The target is an SseB protein N-terminal domain-containing protein from Eubacteriales, and the sequence shown may be just one domain of it. The binding site combines helices, strands and loops, with exposed hydrophobic side chains bordered by charged ones.

Target sequence: MFKDLFKKKEVVDNNINFDVLVEKVKKMPFKEGQNFLWKETFSLDKWNFITKPVMDINDPRPFIGEVEGKGWMYVFTDGPHARKFGEAQRLVNADGSINTIAMEPAKAVEWLCKWEESGVYGIMFNAGEFCWFAPIANLKPIMEYLNGGNA

The binder is an antibody Fv, numbered sequentially along each chain.

Starting design: VH: QVHLVQSGAEVKEPGSSVTVSCKASGGIFIFYAVSWVRQAPGQGLEWMGGIEPFHKTATSAQRFQGRVTFTADESTTTVYMDLSSLRSDDTAVYYCARVPSMFNPKPKPTSDDDLPSWGQGTLVTVSS VL: EIVMTQSPATLSLSSGERATLSCRASRSISDDLAWYQQKPGQAPRLLIYDASNRATGFSARFAGSGSGTEFTLTISSLQSEDSAIYYCQQDYYELIWTFGQGTKVEIK

Structure prediction before any mutation:
Amino acid sequence: MFKDLFKKKEVVDNNINFDVLVEKVKKMPFKEGQNFLWKETFSLDKWNFITKPVMDINDPRPFIGEVEGKGWMYVFTDGPHARKFGEAQRLVNADGSINTIAMEPAKAVEWLCKWEESGVYGIMFNAGEFCWFAPIANLKPIMEYLNGGNA
Amino acid sequence: QVHLVQSGAEVKEPGSSVTVSCKASGGIFIFYAVSWVRQAPGQGLEWMGGIEPFHKTATSAQRFQGRVTFTADESTTTVYMDLSSLRSDDTAVYYCARVPSMFNPKPKPTSDDDLPSWGQGTLVTVSS
Amino acid sequence: EIVMTQSPATLSLSSGERATLSCRASRSISDDLAWYQQKPGQAPRLLIYDASNRATGFSARFAGSGSGTEFTLTISSLQSEDSAIYYCQQDYYELIWTFGQGTKVEIK
Repeated sequence: MFKDLFKKKEVVDNNINFDVLVEKVKKMPFKEGQNFLWKETFSLDKWNFITKPVMDINDPRPFIGEVEGKGWMYVFTDGPHARKFGEAQRLVNADGSINTIAMEPAKAVEWLCKWEESGVYGIMFNAGEFCWFAPIANLKPIMEYLNGGNA
Repeated sequence: QVHLVQSGAEVKEPGSSVTVSCKASGGIFIFYAVSWVRQAPGQGLEWMGGIEPFHKTATSAQRFQGRVTFTADESTTTVYMDLSSLRSDDTAVYYCARVPSMFNPKPKPTSDDDLPSWGQGTLVTVSS
Repeated sequence: EIVMTQSPATLSLSSGERATLSCRASRSISDDLAWYQQKPGQAPRLLIYDASNRATGFSARFAGSGSGTEFTLTISSLQSEDSAIYYCQQDYYELIWTFGQGTKVEIK
């Protein structure tokens, strides 16, 4: 009994496996699944944006990809997901390390709105098999809805 | 802004197969799923299934399982419905409809572009 | 499968009368209910989404209400252009839709 509760708490609380979460939400009622995924996404301590390798560590630049002619930023729930993507995309430093920009979700949304003004269209979380995504323009409405505001 | 254009009318023999295409223009193709609905003459609307193109997740109504296949081609922004083993009661107008994907959330629609969009329909006639 | 049942099958009323169309879901679908209007030779046209929100281009004479299993479409003052078949539709799970059988609204 207590072992099961402890195990479930560990999975749910601080180290939620978002790959498992994505598979779970596909089987949920549509709106309930969306709300659950984004509630957990906004409950993260930090959003981790992968950057290009840079010669000057004091001027990190976010990696921006292209999908259907539009700019996209890549964000990760944790270091392991960011490393997997960075290694696959050859975004590693000469010493093999991966650079990220880590922000609290609310600050990240404000920062992303500035990138949207410069032509970046969307973000992808955990790019790969278990990704989810949004246009940057949707993030503030989502955040306000989850906080009980009108969107 | 987003337009769904379907392939033209077809006349088919019983036992053959048909492919109806649904080309999307405007918007980001991976943000949307496509549902398929048919309507036999004088009958109601019947959901057939659909596909979410990014993860390529397809679902079909139980009565069409084994006969219908949904595919997506991101490079041409086109979704296909393939119906096999045609019979006379498959004569219908076939519609595609675009809807937001579960993985592209918007808490509340803010414009008509956030609501389901329908193609013009494709008449498939199965001769006897 | 979530079954949607509409009533009545046909509603014949005079111009200016109030039309009330009912839709029942076999299990709770929250507010995930749409109403479509379809005229002969046309694709269905979205009228109401999320049970109560009217789509752009429809008069305030159209109102949707309900949640859970019981839903209603009301046309407060029936006009000749409202003569059509009305379908309710649930979208509770992604890409899994069910339509009601339709209610034909006629002007006497």

Every structure here is predicted, and each verdict on binding is computed from those structures rather than measured. Each candidate is made from, and compared with, the parent sequence, meaning the best design so far.

Problem: What does heavy-chain Phe31→Met do in CDR-H1?

Solution: It is expected to enhance affinity, and the candidate becomes the parent sequence. Methionine keeps the ring's contacts with target Tyr121, Phe133 and Pro135 but gives up Trp72. A flexible hydrophobic chain may fit this aromatic patch more comfortably.

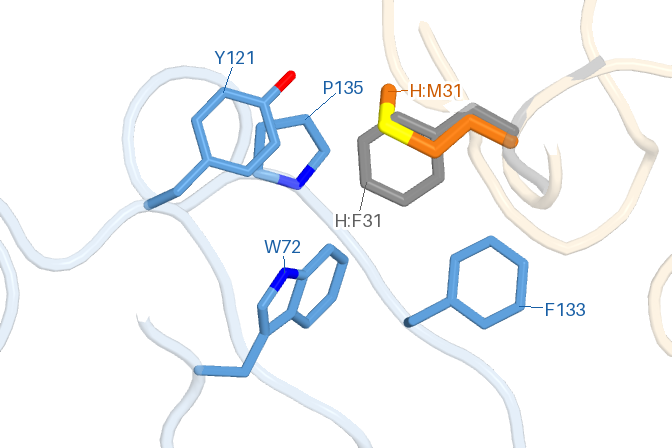
Heavy-chain Phe31→Met beside target Trp72, Tyr121, Phe133 and Pro135, with the old side chain gray, the new one orange and the target's residues blue. The close-ups each come from a single predicted structure, whose polar contacts are dashed; the discussion ignores those that don't recur across predictions.

Problem: How does light-chain Tyr93→Leu fare in CDR-L3?

Solution: By the model, the candidate is far less likely to bind, so tyrosine stays. Its ring lies against target Met28 and Pro29, whereas leucine reaches only Pro29. Hydrophobicity alone seems insufficient to cover this loop.

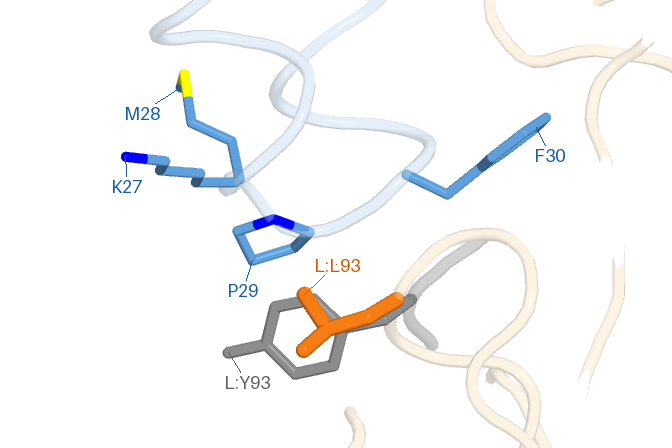
Light-chain Tyr93→Leu near target Met28 and Pro29.

Problem: What follows from heavy-chain Ile30→Phe + Phe54→Ile?

Solution: The pair is expected to enhance affinity and is carried forward. Position 30 trades a backbone hydrogen bond to target Glu68 for a hydrophobic seat among Val67, Trp72, Met124 and Phe133. Heavy-chain Ile54 still meets target Cys131 and Phe133, while neighbouring His55 gains a hydrogen bond to target Lys26. The added burial may help, but the two mutations share the credit.

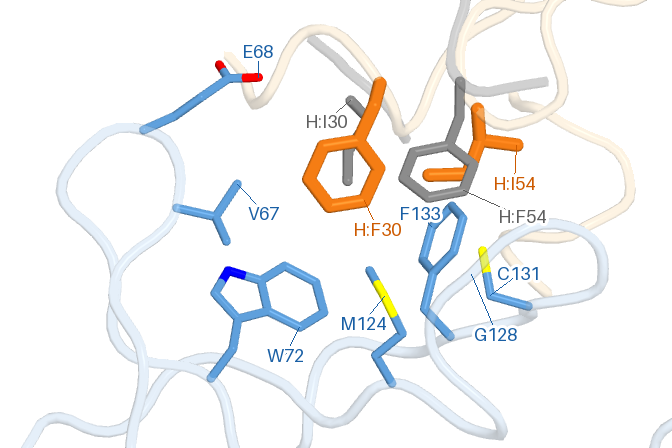
Heavy-chain Ile30→Phe + Phe54→Ile with target Val67, Trp72, Met124, Cys131 and Phe133.

Problem: How does CDR-H3 respond to heavy-chain Met102→Leu + Phe103→Lys?

Solution: Affinity is expected to fall, and the parent sequence stands. Heavy-chain Phe103 fills a pocket lined by target Val22, Val25, Lys26, Leu37, Trp132 and Phe133, and forms a backbone hydrogen bond with Phe133. Both replacements merely graze target Phe30 and Gln34. The cost of burying a charge probably keeps lysine out of the pocket.

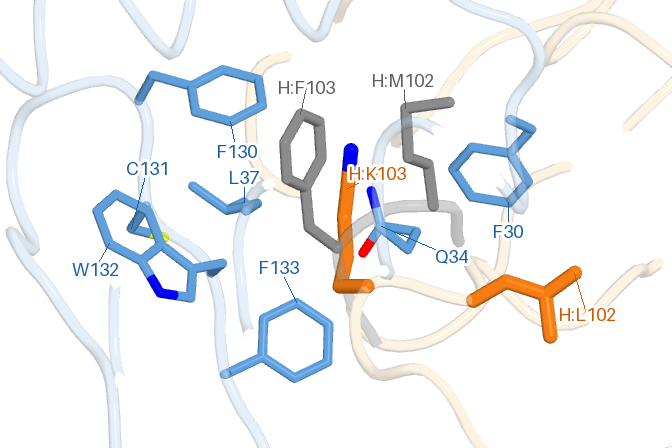
Heavy-chain Met102→Leu + Phe103→Lys near target Phe30, Gln34, Leu37, Trp132 and Phe133.

Problem: What happens with heavy-chain Phe30→Ile + Lys106→Gln?

Solution: Predicted affinity is about the same, and neither mutation is kept. Isoleucine retains only target Val67 from the hydrophobic cluster but recovers the backbone bond to Glu68, which may compensate. Position 106 hardly reaches the target with either side chain.

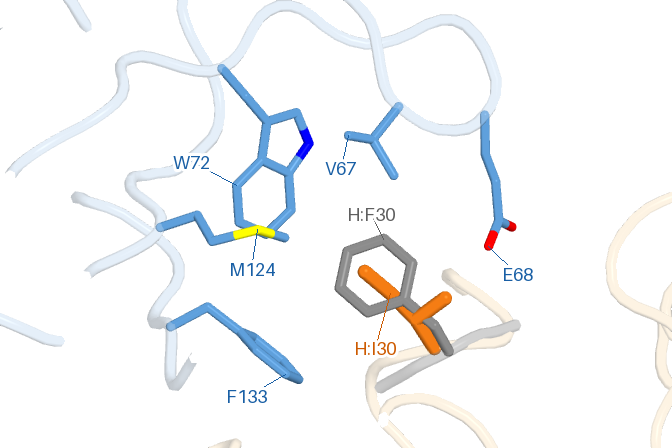
Heavy-chain Phe30→Ile with target Val67, Glu68, Trp72, Met124 and Phe133.

Problem: What is the effect of light-chain Asp31→Glu + Tyr92→Ile + Tyr93→His?

Solution: The model finds binding about as likely as before, leaving the parent sequence in place. Position 31 loses its salt bridge to target Lys31. Light-chain Ile92 preserves the contact with target Pro29 and the backbone bond to Phe30. Light-chain His93 covers target Met28 and Pro29 and hydrogen-bonds to the Met28 backbone, suggesting that another flat ring can stand in for tyrosine.

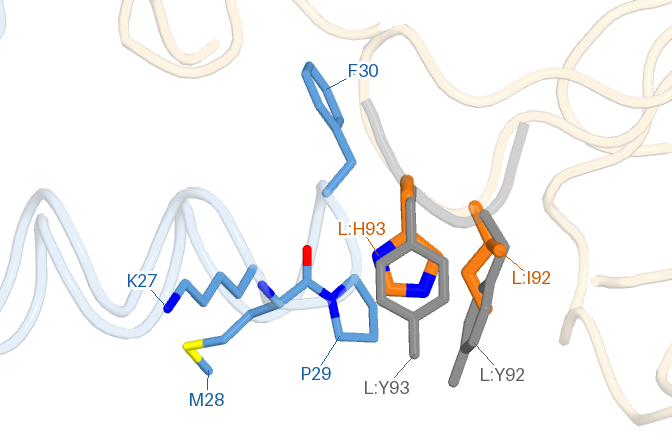
Light-chain Tyr92→Ile + Tyr93→His along target Lys27, Met28, Pro29 and Phe30.

Problem: How does heavy-chain His55→Tyr + Phe103→Arg + light-chain Asp32→Tyr compare?

Solution: This combination is expected to reduce affinity and is dropped. Heavy-chain Arg103 keeps its backbone bond to target Phe133 but loses Val22, Val25, Lys26 and Leu37. Both new tyrosines make backbone hydrogen bonds with the target, at the price of the heavy-chain bond to target Lys26 and a light-chain salt bridge to target Lys31. A charge again seems ill suited to the pocket, though any of these losses could matter.

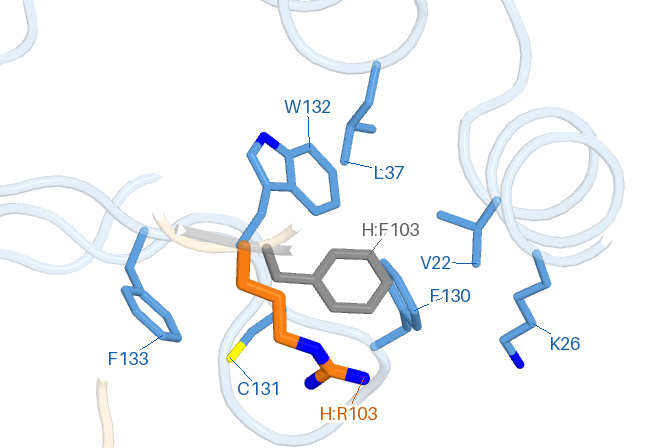
Heavy-chain Phe103→Arg with target Val22, Leu37, Phe130, Trp132 and Phe133.

Problem: What comes of heavy-chain His55→Gln + Ser101→Thr?

Solution: The candidate is less likely to bind, by the model, and is set aside. Glutamine keeps histidine's hydrogen bond to the target Cys131 backbone but loses Lys26 and Phe130. Position 101 stays at the fringe of the interface, so the missing ring is the more plausible cause.

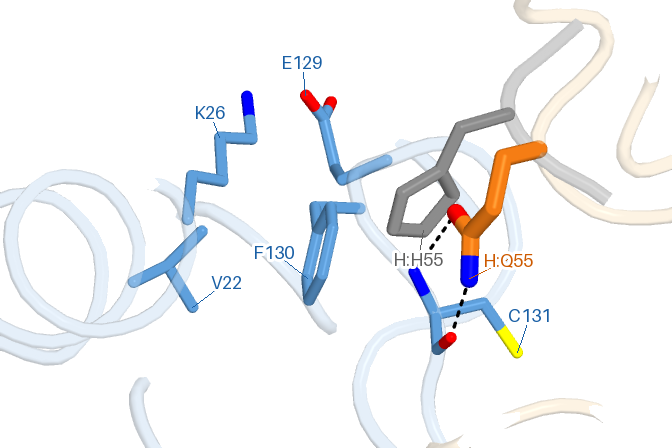
Heavy-chain His55→Gln beside target Lys26, Phe130 and Cys131.

Problem: What does heavy-chain Ile28→His + Met102→Val + light-chain Tyr93→Glu do?

Solution: A large reduction in affinity is expected, so the parent sequence remains. Light-chain Glu93 only brushes the target loop that tyrosine covers from Lys27 to Pro29. Heavy-chain His28 loses target Trp72 while gaining a backbone bond to Glu68. Heavy-chain Val102 keeps target Val25 and Phe30 but loses the backbone bond to Gln34. The harm from leucine alone at light-chain 93 makes that position a leading suspect.

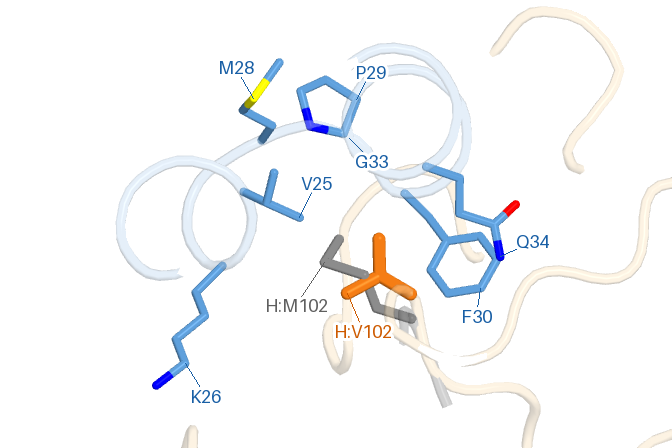
Heavy-chain Met102→Val among target Val25, Phe30, Gly33 and Gln34.

Problem: How does heavy-chain Ile54→Val + Met102→Leu fare?

Solution: No real change in affinity is expected, and the pair is not adopted. The shorter valine loses target Cys131 but holds Phe133. Leucine reproduces methionine's contacts with target Val25 and Phe30 and its backbone bond to Gln34. This points to Lys103 as the main trouble in the earlier heavy-chain Leu102 candidate.

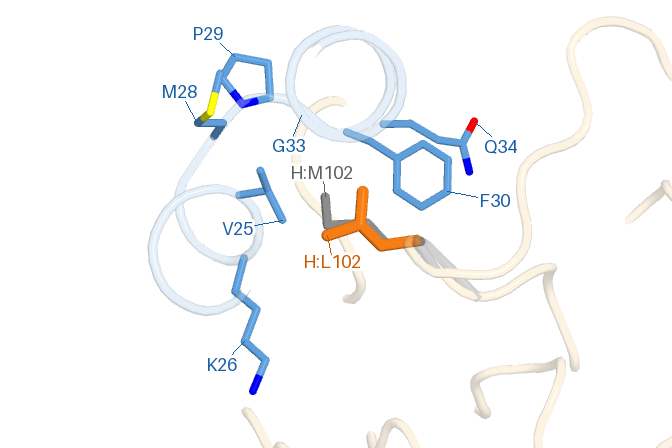
Heavy-chain Met102→Leu with target Val25, Phe30 and Gln34.

Problem: What follows from heavy-chain Phe30→Thr + light-chain Tyr93→Arg?

Solution: The model makes this candidate much less likely to bind, and it is discarded. Threonine leaves the hydrophobic cluster around target Trp72, making only a backbone bond to Glu68. Arginine touches target Lys27 but misses Met28 and Pro29. Both could contribute, although every candidate without a ring at light-chain 93 has fallen sharply.

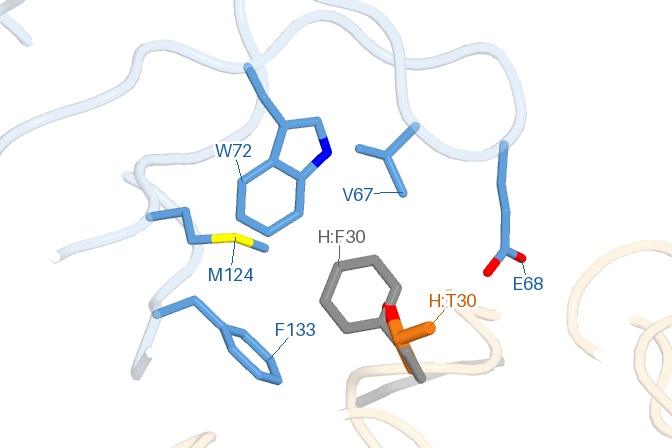
Heavy-chain Phe30→Thr near target Val67, Glu68, Trp72, Met124 and Phe133.

Problem: What is the effect of heavy-chain Pro105→Met + light-chain Glu94→Gln?

Solution: Enhanced affinity is expected, making this the new parent sequence. Methionine keeps target Trp38, Ile142 and the backbone bond to Asn138, and exchanges Ala134 for Gln34 and Tyr145. Glutamine meets target Phe30 just as glutamate does. Longer reach across the helices could help, as could removing a charge beside an aromatic ring.

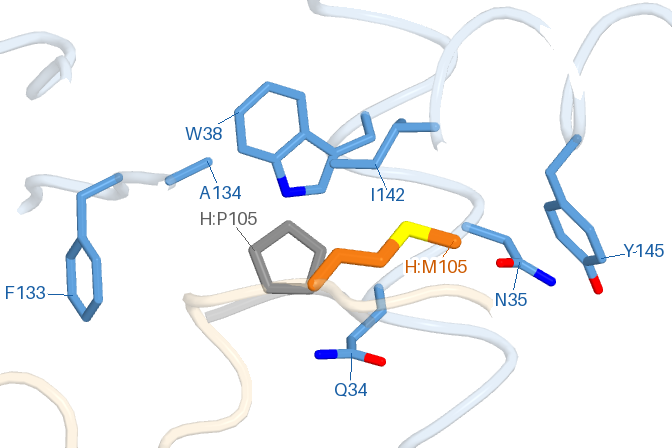
Heavy-chain Pro105→Met among target Gln34, Trp38, Ile142 and Tyr145.

Problem: What happens with heavy-chain Pro53→Leu + Met102→Leu + light-chain Ile96→Leu?

Solution: By the model, the candidate is more likely to bind, and all three mutations are kept. Heavy-chain Leu102 preserves target Val25, Phe30 and the Gln34 bond, while the other two positions make no lasting target contact before or after. Elsewhere, heavy-chain Phe103 regains side-chain contact with target Phe133, and heavy-chain Lys106 meets target Asn138. The mutated residues' own contacts do not explain the gain, which may reflect loop shape.

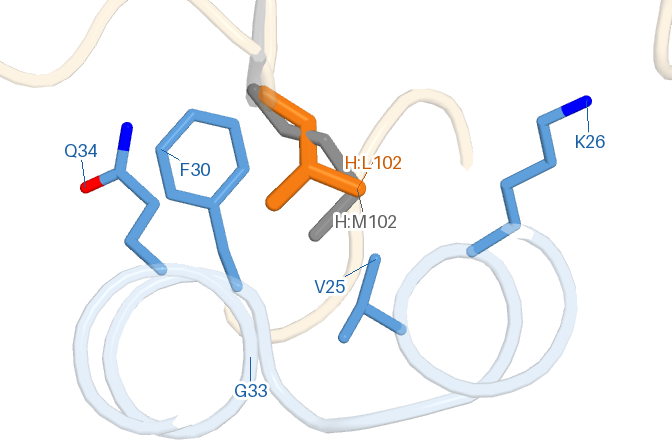
Heavy-chain Met102→Leu beside target Val25, Phe30, Gly33 and Gln34.

Problem: How does heavy-chain Phe103→Trp + Met105→Leu + light-chain Tyr92→Arg compare?

Solution: Expected affinity holds roughly level, and the parent sequence is retained. Tryptophan makes the same pocket contacts as phenylalanine, while leucine keeps only target Trp38. Arginine preserves the target Pro29 contact and Phe30 backbone bond and adds a salt bridge to Glu32. Gains and losses may cancel.

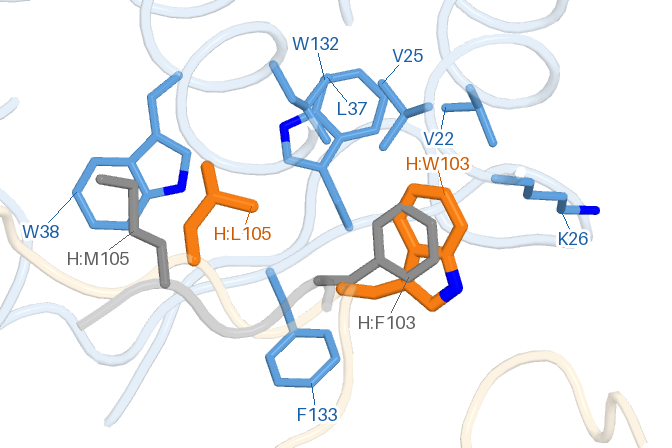
Heavy-chain Phe103→Trp + Met105→Leu with target Val22, Val25, Leu37, Trp38, Trp132 and Phe133.

Problem: What comes of heavy-chain Phe30→Met + Ser101→Lys + Phe103→Trp?

Solution: These mutations are expected to reduce affinity and are not kept. Tryptophan now lies outside the pocket, against target Trp38 and Ile142, and heavy-chain Leu102 loses its contacts. Methionine misses target Trp72 and Phe133. The new lysine sits close to target Lys31. Since tryptophan fits in the previous candidate, repulsion between these lysines may be what displaces the loop.

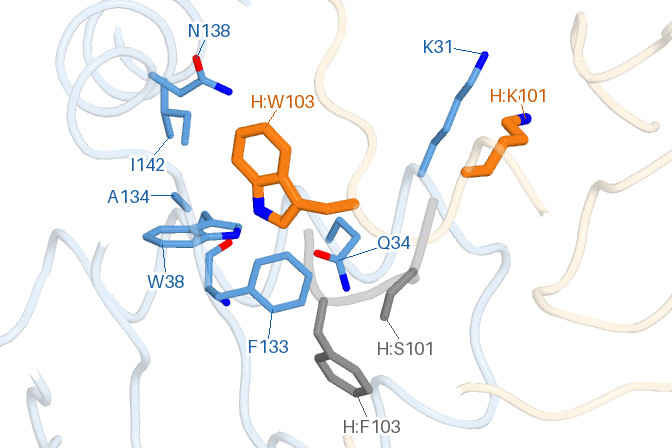
Heavy-chain Ser101→Lys + Phe103→Trp near target Lys31, Trp38 and Ile142, with the old binder laid onto the new pose.

Problem: What does light-chain Tyr92→Met do?

Solution: It leaves predicted affinity essentially unchanged, so tyrosine stays. Like isoleucine and arginine, methionine keeps the contact with target Pro29 and the backbone bond to Phe30. This position appears to work largely through its main chain.

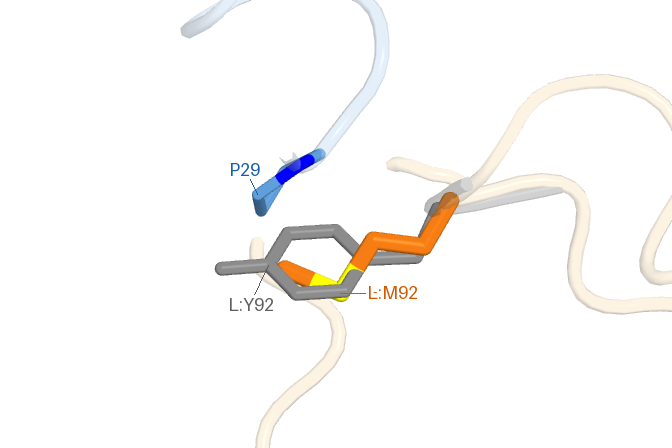
Light-chain Tyr92→Met beside target Pro29.

Problem: How does heavy-chain Met105→Tyr fare?

Solution: The model rates it about equally likely to bind, and methionine is retained. Tyrosine keeps target Gln34, Trp38, Ile142, Tyr145 and the backbone bond to Asn138. Its extra hydrogen bond to target Asn35 brings no evident benefit, perhaps because it only replaces one to water.

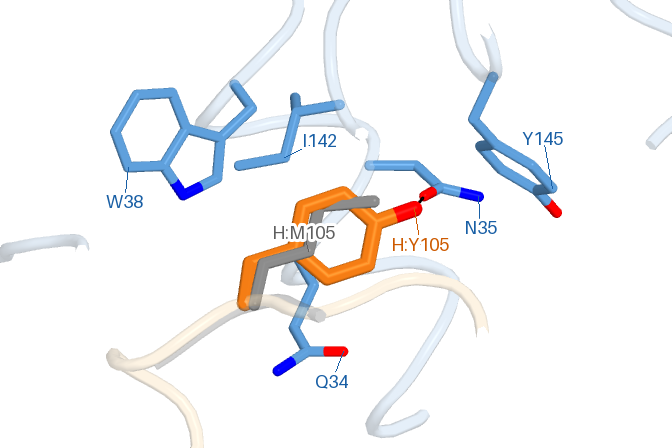
Heavy-chain Met105→Tyr with target Gln34, Asn35, Trp38, Ile142 and Tyr145.

The best design overall carries heavy-chain Ile30→Phe + Phe31→Met + Pro53→Leu + Phe54→Ile + Met102→Leu + Pro105→Met and light-chain Glu94→Gln + Ile96→Leu. Its interface is confidently predicted, and by the model it is far more likely to bind than the starting design.

Final design: VH: QVHLVQSGAEVKEPGSSVTVSCKASGGIFFMYAVSWVRQAPGQGLEWMGGIELIHKTATSAQRFQGRVTFTADESTTTVYMDLSSLRSDDTAVYYCARVPSLFNMKPKPTSDDDLPSWGQGTLVTVSS VL: EIVMTQSPATLSLSSGERATLSCRASRSISDDLAWYQQKPGQAPRLLIYDASNRATGFSARFAGSGSGTEFTLTISSLQSEDSAIYYCQQDYYQLLWTFGQGTKVEIK

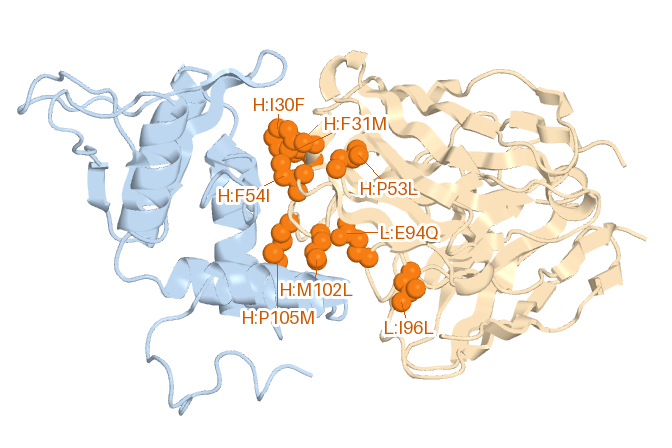
The whole final complex, with the target pale blue, the binder pale orange and side chains that differ from the start as orange spheres.

Against this target, the predictions favor an aromatic ring at heavy-chain 103 in the pocket by target Trp132, flanked by methionine or leucine at 102 and methionine or tyrosine at 105. They favor heavy-chain Met31 against target Tyr121 and Pro135, hydrophobic side chains at heavy-chain 30 and 54, and heavy-chain His55 between target Lys26 and Cys131. Light-chain 93 does best with tyrosine or histidine over target Met28 and Pro29, whereas its neighbour at 92 is permissive. The acidic light-chain residues at 31, 32 and 50 complement target Lys31, though the bridge from position 31 appears dispensable. The predictions argue against losing the ring at light-chain 93 and, less directly because other mutations came along, against a positive charge at heavy-chain 101 or 103.